# A minibinder against adenosylcobinamide kinase

The target was adenosylcobinamide kinase from Silvanigrellales, an enzyme of cobalamin biosynthesis. Its site comprised an exposed strand, an adjoining loop and two flanking helices.

Target sequence: MENNQSIIALLLGGAHSGKSQFAENCAAHWHSVAYYATGGQIENSPEWENRILRHKERRPSHWLTIEYPMEIEDVATICKQENPEILIIDCLTLWMGWKLSKYFHSYSQIQLLKHLETESIHLLKEVQNINLPVLVVSNEVGEGVVPSSDSGRLFREAMGYINQLFAEAAKLISFSIASQNLLLKNSNMKMQNGFSPLGIINAEYIFSELNFK

Starting binder, 93 residues: MKKLRKVHLVALRTPKENLERVLKFSKENGIRTKEISADGDNIVAILSAPTEEQVRKLLKEFGINAEGKDLNKVKLEGEYSAAYVELVEEEAD

Structure prediction before any mutation:
Amino acid sequence: MENNQSIIALLLGGAHSGKSQFAENCAAHWHSVAYYATGGQIENSPEWENRILRHKERRPSHWLTIEYPMEIEDVATICKQENPEILIIDCLTLWMGWKLSKYFHSYSQIQLLKHLETESIHLLKEVQNINLPVLVVSNEVGEGVVPSSDSGRLFREAMGYINQLFAEAAKLISFSIASQNLLLKNSNMKMQNGFSPLGIINAEYIFSELNFK
Amino acid sequence: MKKLRKVHLVALRTPKENLERVLKFSKENGIRTKEISADGDNIVAILSAPTEEQVRKLLKEFGINAEGKDLNKVKLEGEYSAAYVELVEEEAD
């Protein structure tokens, strides 16, 4: 029995790798884009008119922006009503940072990690149920200098968990480094004799693979 | 040759339970939703309407009395709150 689920492209990279620009370049191939921005909370301001005026200098003016702290359930509701062609989630890194900060003092370290894993599973489930192409931007937090703080260690471990969770579900995985985009996975392509025929890609490749028209 | 057009923007602040209502009413009336965010137990929607008439229709739907008023010169408050801005922009190709 076939399940209707979102088609996920996971776009990984480090800081200043070009991964967010790559996501925007990919999405520019569609007309109707919903963008879930996890980068910050809108300040309460008595001058809502200034909010309107600042909007015109953001991403392409025809994109629909949804700002954290709107939760993924609200994002799903909006997507159902607006019927965008594609959803961008930019990014899992900041999303996890907000969740960690919210719960840091509410749990022991072990309980907090388990809770963040549960939140990650819930996020993926909601994303999958939207039934759209979804570009998910995230940082790869690979092996590096071991963080000296408990929050830093928890963040690294939680990020590893959510990236692996989304990578398993994703049709496509790319890694951005120095503004180059390496294809790490395409679920329609299988390893042949221990080799993957995957290489450097551009935004048109992602668009083609997500848009079967 | 580029053409100029008026852009009618509204920031509507309303309880979060009105999210679907805002989206549905906007879509049915040719009003484009440009941004959705949260402010406590409220949402804030940035909406783009093709005409001032549709702005007034939106405000009436959400209980904000602007009948007979200059949208640029009054605070738009009622059961909920709104802000209005009229701009002139070049059309994008």
């Amino acid at each position: 029995m076939e399940n209707n689920q979102s088609i996920i492209a996971l776009l990984l990279g480090g800081a200043h790798s070009g991964k967010s620009q790559f996501a925007e370049n990919c999405a520019a191939h569609w007309h109707s884009v919903a963008y879930y921005a996890t980068g910050g909370q809108i300040e309460n301001s008595p001058e809502w008119e200034n909010r309107i005026l600042r909007h015109k200098e953001r991403r392409p003016s025809h994109w629909l922006t949804i700002e954290y702290p709107m939760e993924i359930e609200d994002v799903a509701t909006i997507c159902k009503q607006e019927n965008p062609e594609i959803l961008i989630i930019d990014c899992l890194t900041l999303w996890m940072g907000w969740k960690l900060s919210k719960y840091f003092h509410s749990y022991s370290q072990i309980q907090l990690l388990k809770h963040l894993e549960t939140e990650s599973i819930h996020l993926l489930k909601e994303v999958q149920n939207i039934n759209l192409p979804v570009l998910v931007v995230s940082n790869e937090v690979g092996e590096g200098v071991v963080p000296s703080s408990d929050s830093g260690r928890l963040f690294r471990e939680a990020m590893g968990y959510i990236n692996q969770l989304f990578a398993e579900a994703a049709k496509l995985i790319s890694f951005s480094i120095a503004s180059q985009n390496l294809l790490l996975k395409n679920s329609n392509m299988k390893m042949q004799n221990g080799f993957s025929p995957l290489g450097i890609i551009n935004a048109e490749y992602i668009f083609s693979e997500l848009n079967f028209k | 040759m580029k053409k100029l057009r008026k852009v009618h923007l509204v920031a509507l602040r309303t309880p979060k339970e009105n999210l679907e209502r805002v989206l549905k009413f906007s879509k049915e009336n040719g009003i484009r939703t440009k941004e959705i965010s949260a402010d406590g137990d409220n949402i804030v929607a940035i909406l783009s309407a093709p005409t001032e008439e549709q702005v007034r229709k939106l405000l009436k739907e959400f209980g904000i009395n602007a009948e007979g008023k200059d949208l640029n010169k009054v605070k738009l408050e009622g059961e909920y709150s709104a802000a209005y801005v009229e701009l002139v922009e070049e059309e994008a190709d």

All structures and changes in binding described here were computed, not measured.

Initially, the binder's second strand paired with target T65 and E67, its first helix lay against target T77, I78 and Q81, and its sheet met target W48 and I52. Each round mutated the template, meaning the best binder so far.

## Round 1: A11V/E20L/T33L

Binder A11, in the first strand, touched target I52; E20 met target T77 and hydrogen-bonded to Q81; T33 rested on target L64. The mutations were predicted to stabilize the complex and entered the template.

V11 additionally reached target W48, while both leucines kept their predecessors' packing partners. Added nonpolar surface probably outweighed the lost hydrogen bond, although no mutation was tested alone.

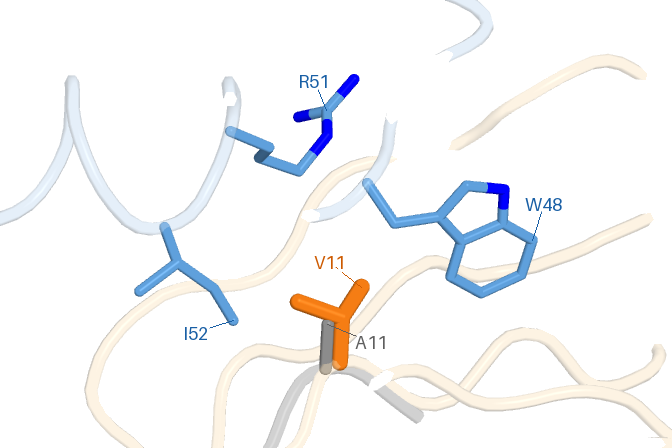
A11V, with the old side chain gray, the new one orange, and target W48, R51 and I52 blue. Dashes in these pictures mark polar contacts in a single prediction; the description keeps to bonds found in a majority of the models.

## Round 2: L19T/A38W

Binder L19, in the first helix, touched target D74, T77 and I78, and A38 faced target loop residues P69 and M70. Predicted binding was far looser than the template's.

No reliable pose emerged, so contacts could not show whether the smaller, polar threonine or the bulky tryptophan was responsible.

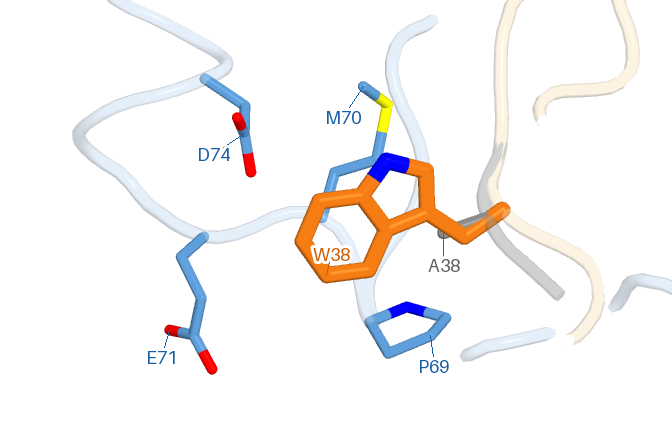
A38W with target P69, M70 and D74.

## Round 3: V11L/L23Y/S81F

Binder V11 contacted target W48 and I52, L23 lay on target I78 and Q81, and loop residue S81 touched target W48. The variant ranked below the template in predicted binding.

L11 added target R51, but F81 found no lasting partner. Y23 hydrogen-bonded to the target E82 backbone while leaving I78, possibly a poor exchange for hydrophobic packing.

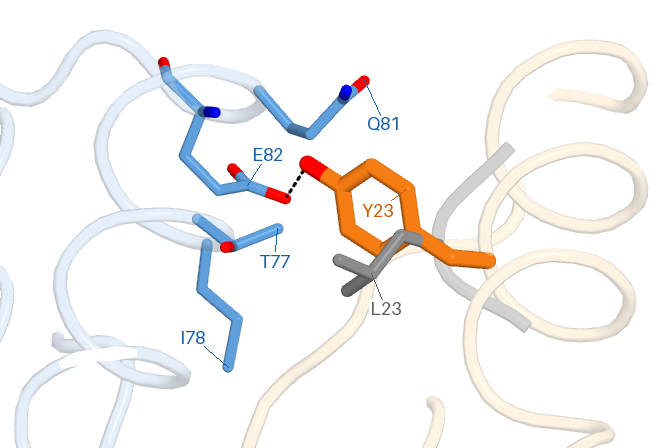
L23Y with target I78, Q81 and E82.

## Round 4: E35F/D39E/A82S

Binder E35 touched target T65, hydrogen-bonded to H55 and formed a salt bridge with R58, but sat near the like-charged E67. Binder D39 had no steady partner, and A82 grazed target W48. The mutations greatly stabilized the modelled complex and were carried forward.

F35 lay across target T65 and E67, the longer E39 formed a salt bridge with target R51, and S82 packed against target W48. Binder S37 also gained a hydrogen bond to the target E67 backbone. Relieved repulsion and the new ion pair may both have contributed.

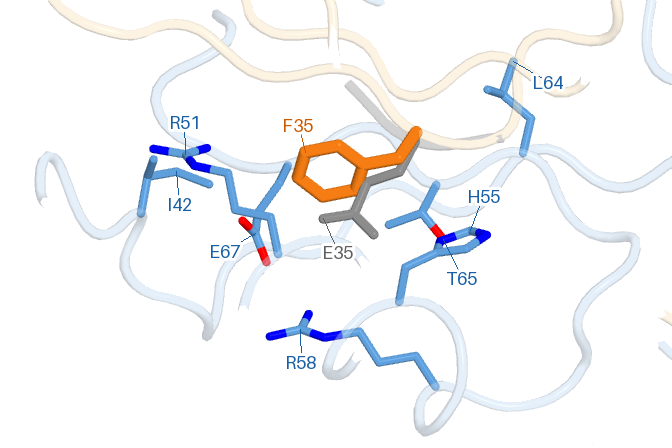
E35F with target H55, R58, T65 and E67.

## Round 5: V11W/S37W

Binder V11 sat against target W48 and I52, while S37 hydrogen-bonded to the target E67 backbone. The variant was expected to bind far more loosely than the template.

Both tryptophans reached target R51, but the serine's hydrogen bond vanished and binder A38 left target P69. Two large rings probably crowded the interface.

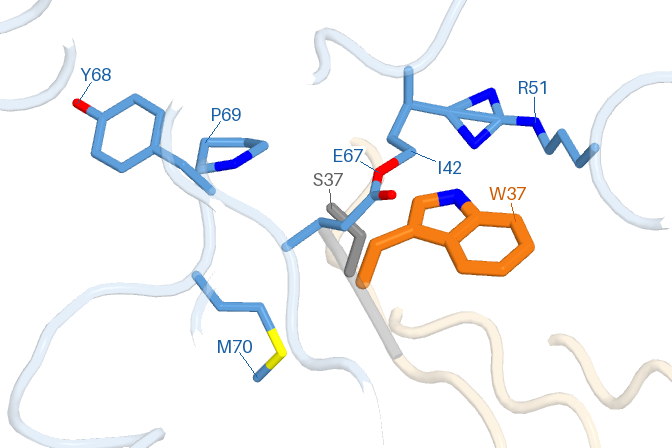
S37W with target I42, R51 and E67.

## Round 6: F35Y/I36R/S37M

These binder residues ran along target T65 and E67, with I36 pairing backbones and also contacting target I66, M70 and I78. The prediction placed the variant far below the template.

The binder adopted a different pose, with Y35 and M37 near target L184 and R36 salt-bridged to target E143. A charge was probably unwelcome in the hydrophobic patch that isoleucine had occupied.

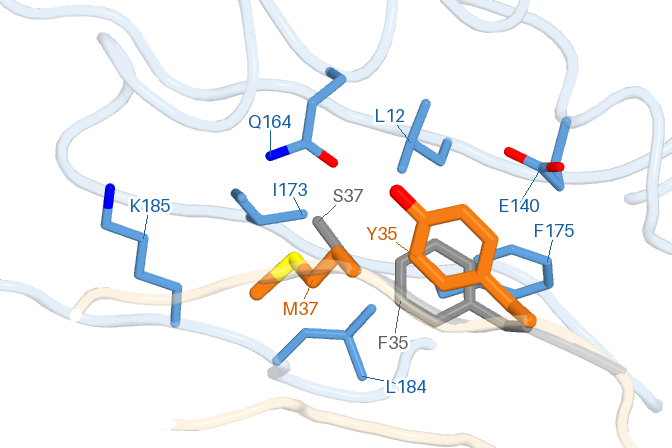
F35Y/S37M, with the old binder laid onto the new pose beside target L12, I173, F175 and L184.

## Round 7: L20D/K24R/E39G

Binder L20 touched target T77 and Q81, K24 also met target Q81, and E39 paired with target R51. The mutations were computed to destabilize the complex.

All three replacements made only glancing contacts. Losing the salt bridge and helix packing plausibly mattered, and glycine may also have loosened the strand.

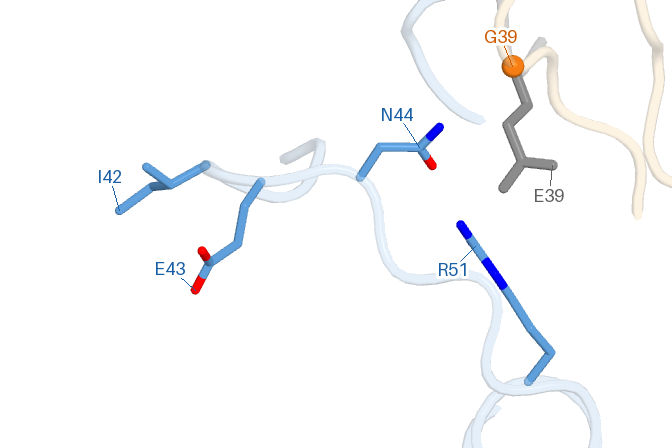
E39G with target N44 and R51.

## Round 8: L9F/L23G/A38L

Binder L9 touched target I52, L23 covered target I78 and Q81, and A38 met target P69 and M70. Modelled binding was looser than the template's.

F9 and L38 kept the same partners, whereas G23 lost target I78, and binder L20 and K24 left target Q81. Glycine, which lacks a side chain and favors helices poorly, was the likeliest cause.

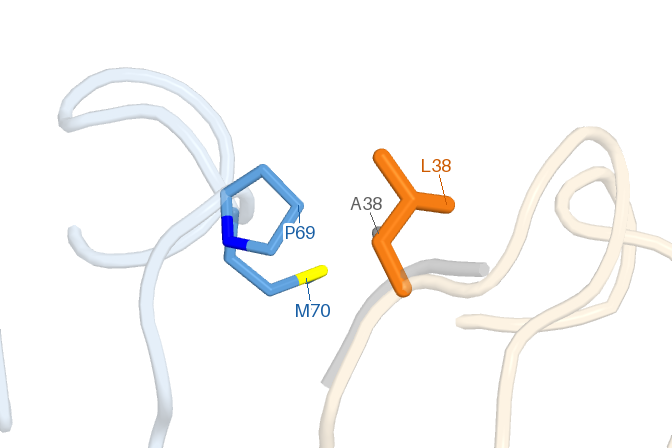
A38L with target P69 and M70.

## Round 9: L19A/F35L/I36N

Binder L19 and I36 shared target M70 and I78, while F35 covered target T65 and E67. In predicted affinity, the variant ranked far below the template.

N36 preserved the backbone pairing but lost target I66, L35 lost target E67, and A19 disengaged. Strand pairing apparently needed substantial nonpolar side chains around it.

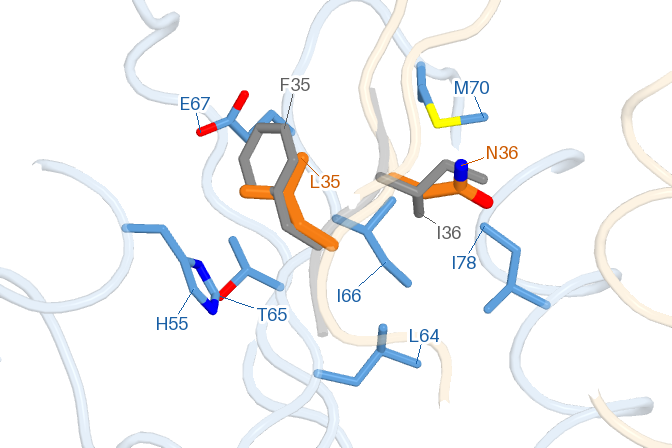
F35L/I36N with target T65, I66, E67, M70 and I78.

## Round 10: L23A/L33T

Binder L23 contacted target I78 and Q81, and L33 contacted target L64 and E82. The pair of mutations was predicted to destabilize the complex.

A23 retained only target Q81, and T33 only target L64. Binder I36 and S37 also each lost a contact, suggesting that the leucines helped seat the paired strand.

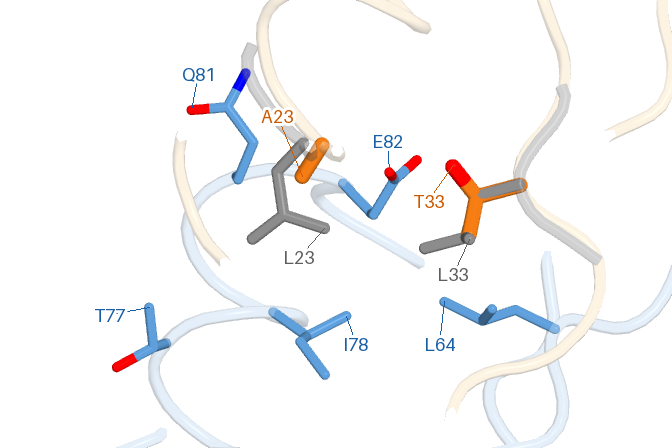
L23A/L33T with target L64, I78, Q81 and E82.

## Round 11: K34Y/E39A/A83R

Binder K34 lay on target H55 and paired with the T65 backbone, E39 bridged to target R51, and A83 grazed target W48. Binding was expected to be looser than the template's.

The pose shifted. Y34 kept the backbone bond but turned to target S61, and neither A39 nor R83 held a partner. As in round 7, the missing salt bridge may have contributed.

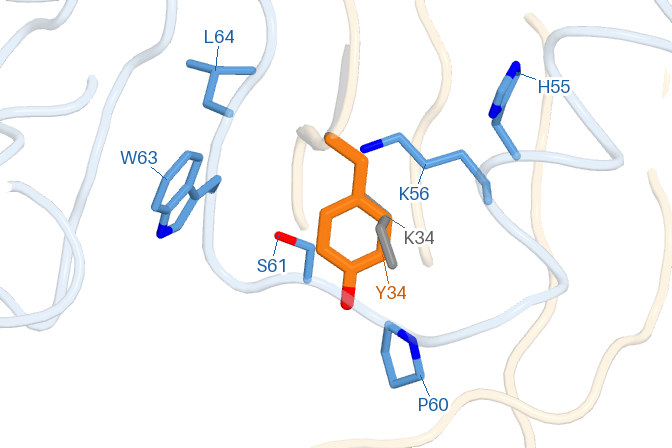
K34Y with target H55 and S61.

## Round 12: V11I/A38D/V44H

Binder V11 touched target W48 and I52, A38 met target P69 and M70, and third-strand V44 brushed target R51. The variant fell far below the template in computed binding.

I11 kept its partners and H44 hydrogen-bonded to target R51. However, D38 put a carboxylate against nonpolar loop residues and near target D74, probably incurring both desolvation and repulsion.

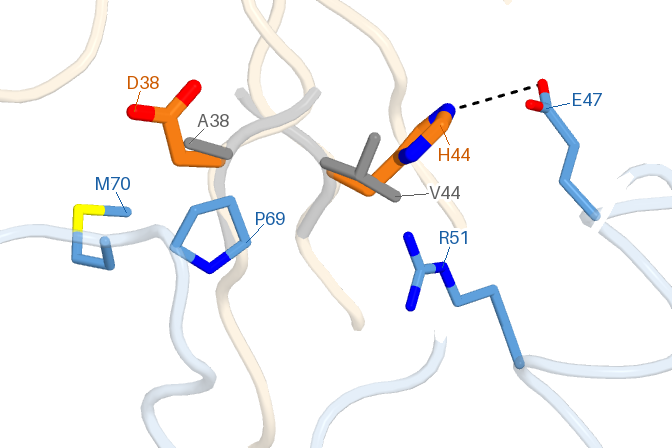
A38D/V44H with target R51, P69 and M70.

## Round 13: V11Q/S37Y/A38Y

Binder V11 contacted target W48 and I52, S37 bonded to the target E67 backbone, and A38 faced target P69 and M70. These mutations destabilized the modelled complex.

Y38 gained a hydrogen bond to target D74, but Q11 lost target I52 and Y37 gave up the serine's bond. The losses apparently outweighed any gain.

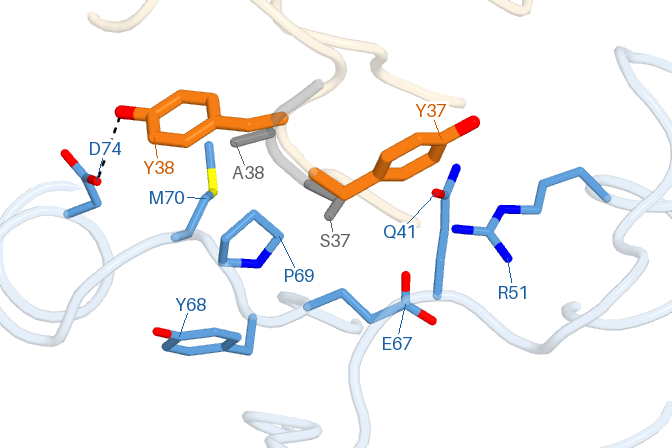
S37Y/A38Y with target R51, E67, P69, M70 and D74.

## Round 14: L33Y/I36W/K75H

Binder L33 touched target L64 and E82, I36 sat among target I66, M70 and I78, and fourth-strand K75 lay on target W48. Predicted binding was far looser than the template's.

No dependable pose was available to explain this. Tryptophan may have been too large for the isoleucine's place.

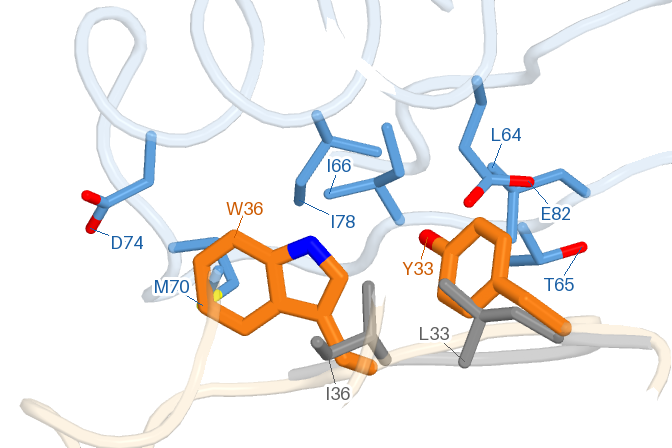
L33Y/I36W laid onto the earlier design's pose, with target L64, I66, M70 and I78.

## Round 15: S26K/K75I

Binder S26, in the first helix, grazed target E82, and K75 contacted target W48. The variant ranked alongside the template in predicted binding and was not adopted.

K26 formed a salt bridge with target E82 and I75 kept target W48, but binder L19 and A38 left target M70. Gains and losses may have cancelled.

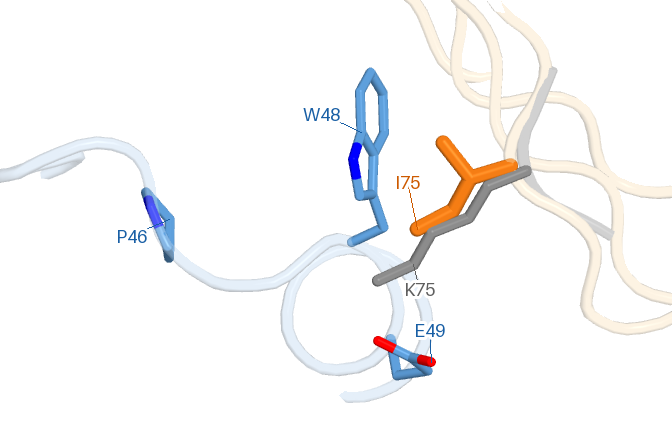
K75I with target P46, W48 and E49.

## Round 16: A38Y/E52P

Binder A38 touched target P69 and M70, whereas E52, in the binder's second helix, had no steady target contact. The mutations were predicted to stabilize the complex and were kept.

Y38 retained the loop contacts and hydrogen-bonded to target D74. Binder S37 gained a bond to the target Y68 backbone, although binder L19 lost its contacts. Tyrosine plausibly suited a nonpolar patch with an acidic rim, this time with V11 and S37 intact. P52 had no steady partner either, but an indirect contribution could not be excluded.

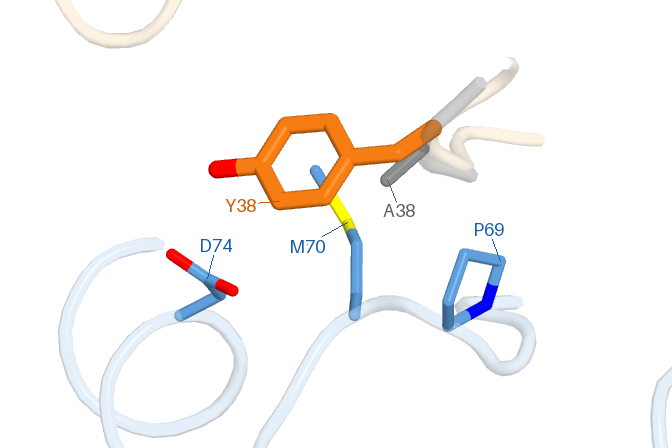
A38Y with target P69, M70 and D74.

## The resulting design: A11V/E20L/T33L/E35F/A38Y/D39E/E52P/A82S

The best design combined rounds 1, 4 and 16, and its predicted binding was far better than the starting binder's.

Final sequence: MKKLRKVHLVVLRTPKENLLRVLKFSKENGIRLKFISYEGDNIVAILSAPTPEQVRKLLKEFGINAEGKDLNKVKLEGEYSSAYVELVEEEAD

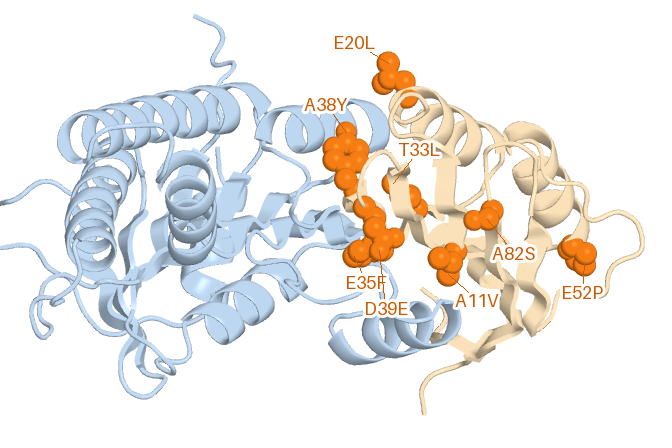
The whole final complex, with the target pale blue, the binder pale orange and the side chains changed from the start as orange spheres.

## What this target wanted

Because mutations came in groups, preferences at single positions remained inferences. The predictions favored backbone pairing of binder K34 and I36 with target T65 and E67, supported by leucine at binder position 33, an aromatic ring at 35, a medium-sized aliphatic side chain at 36 and a small hydrogen-bonding one at 37. Further along, they favored Y38 reaching target D74 and E39 reaching target R51. On the flanks, binder L23 covered target I78, and a compact V11 fitted target W48 and I52.

The predictions disfavored variants with charged, polar or oversized residues at binder position 36, bulk at 37, an acid at 38, a shortened side chain at 23, or no salt bridge from 39.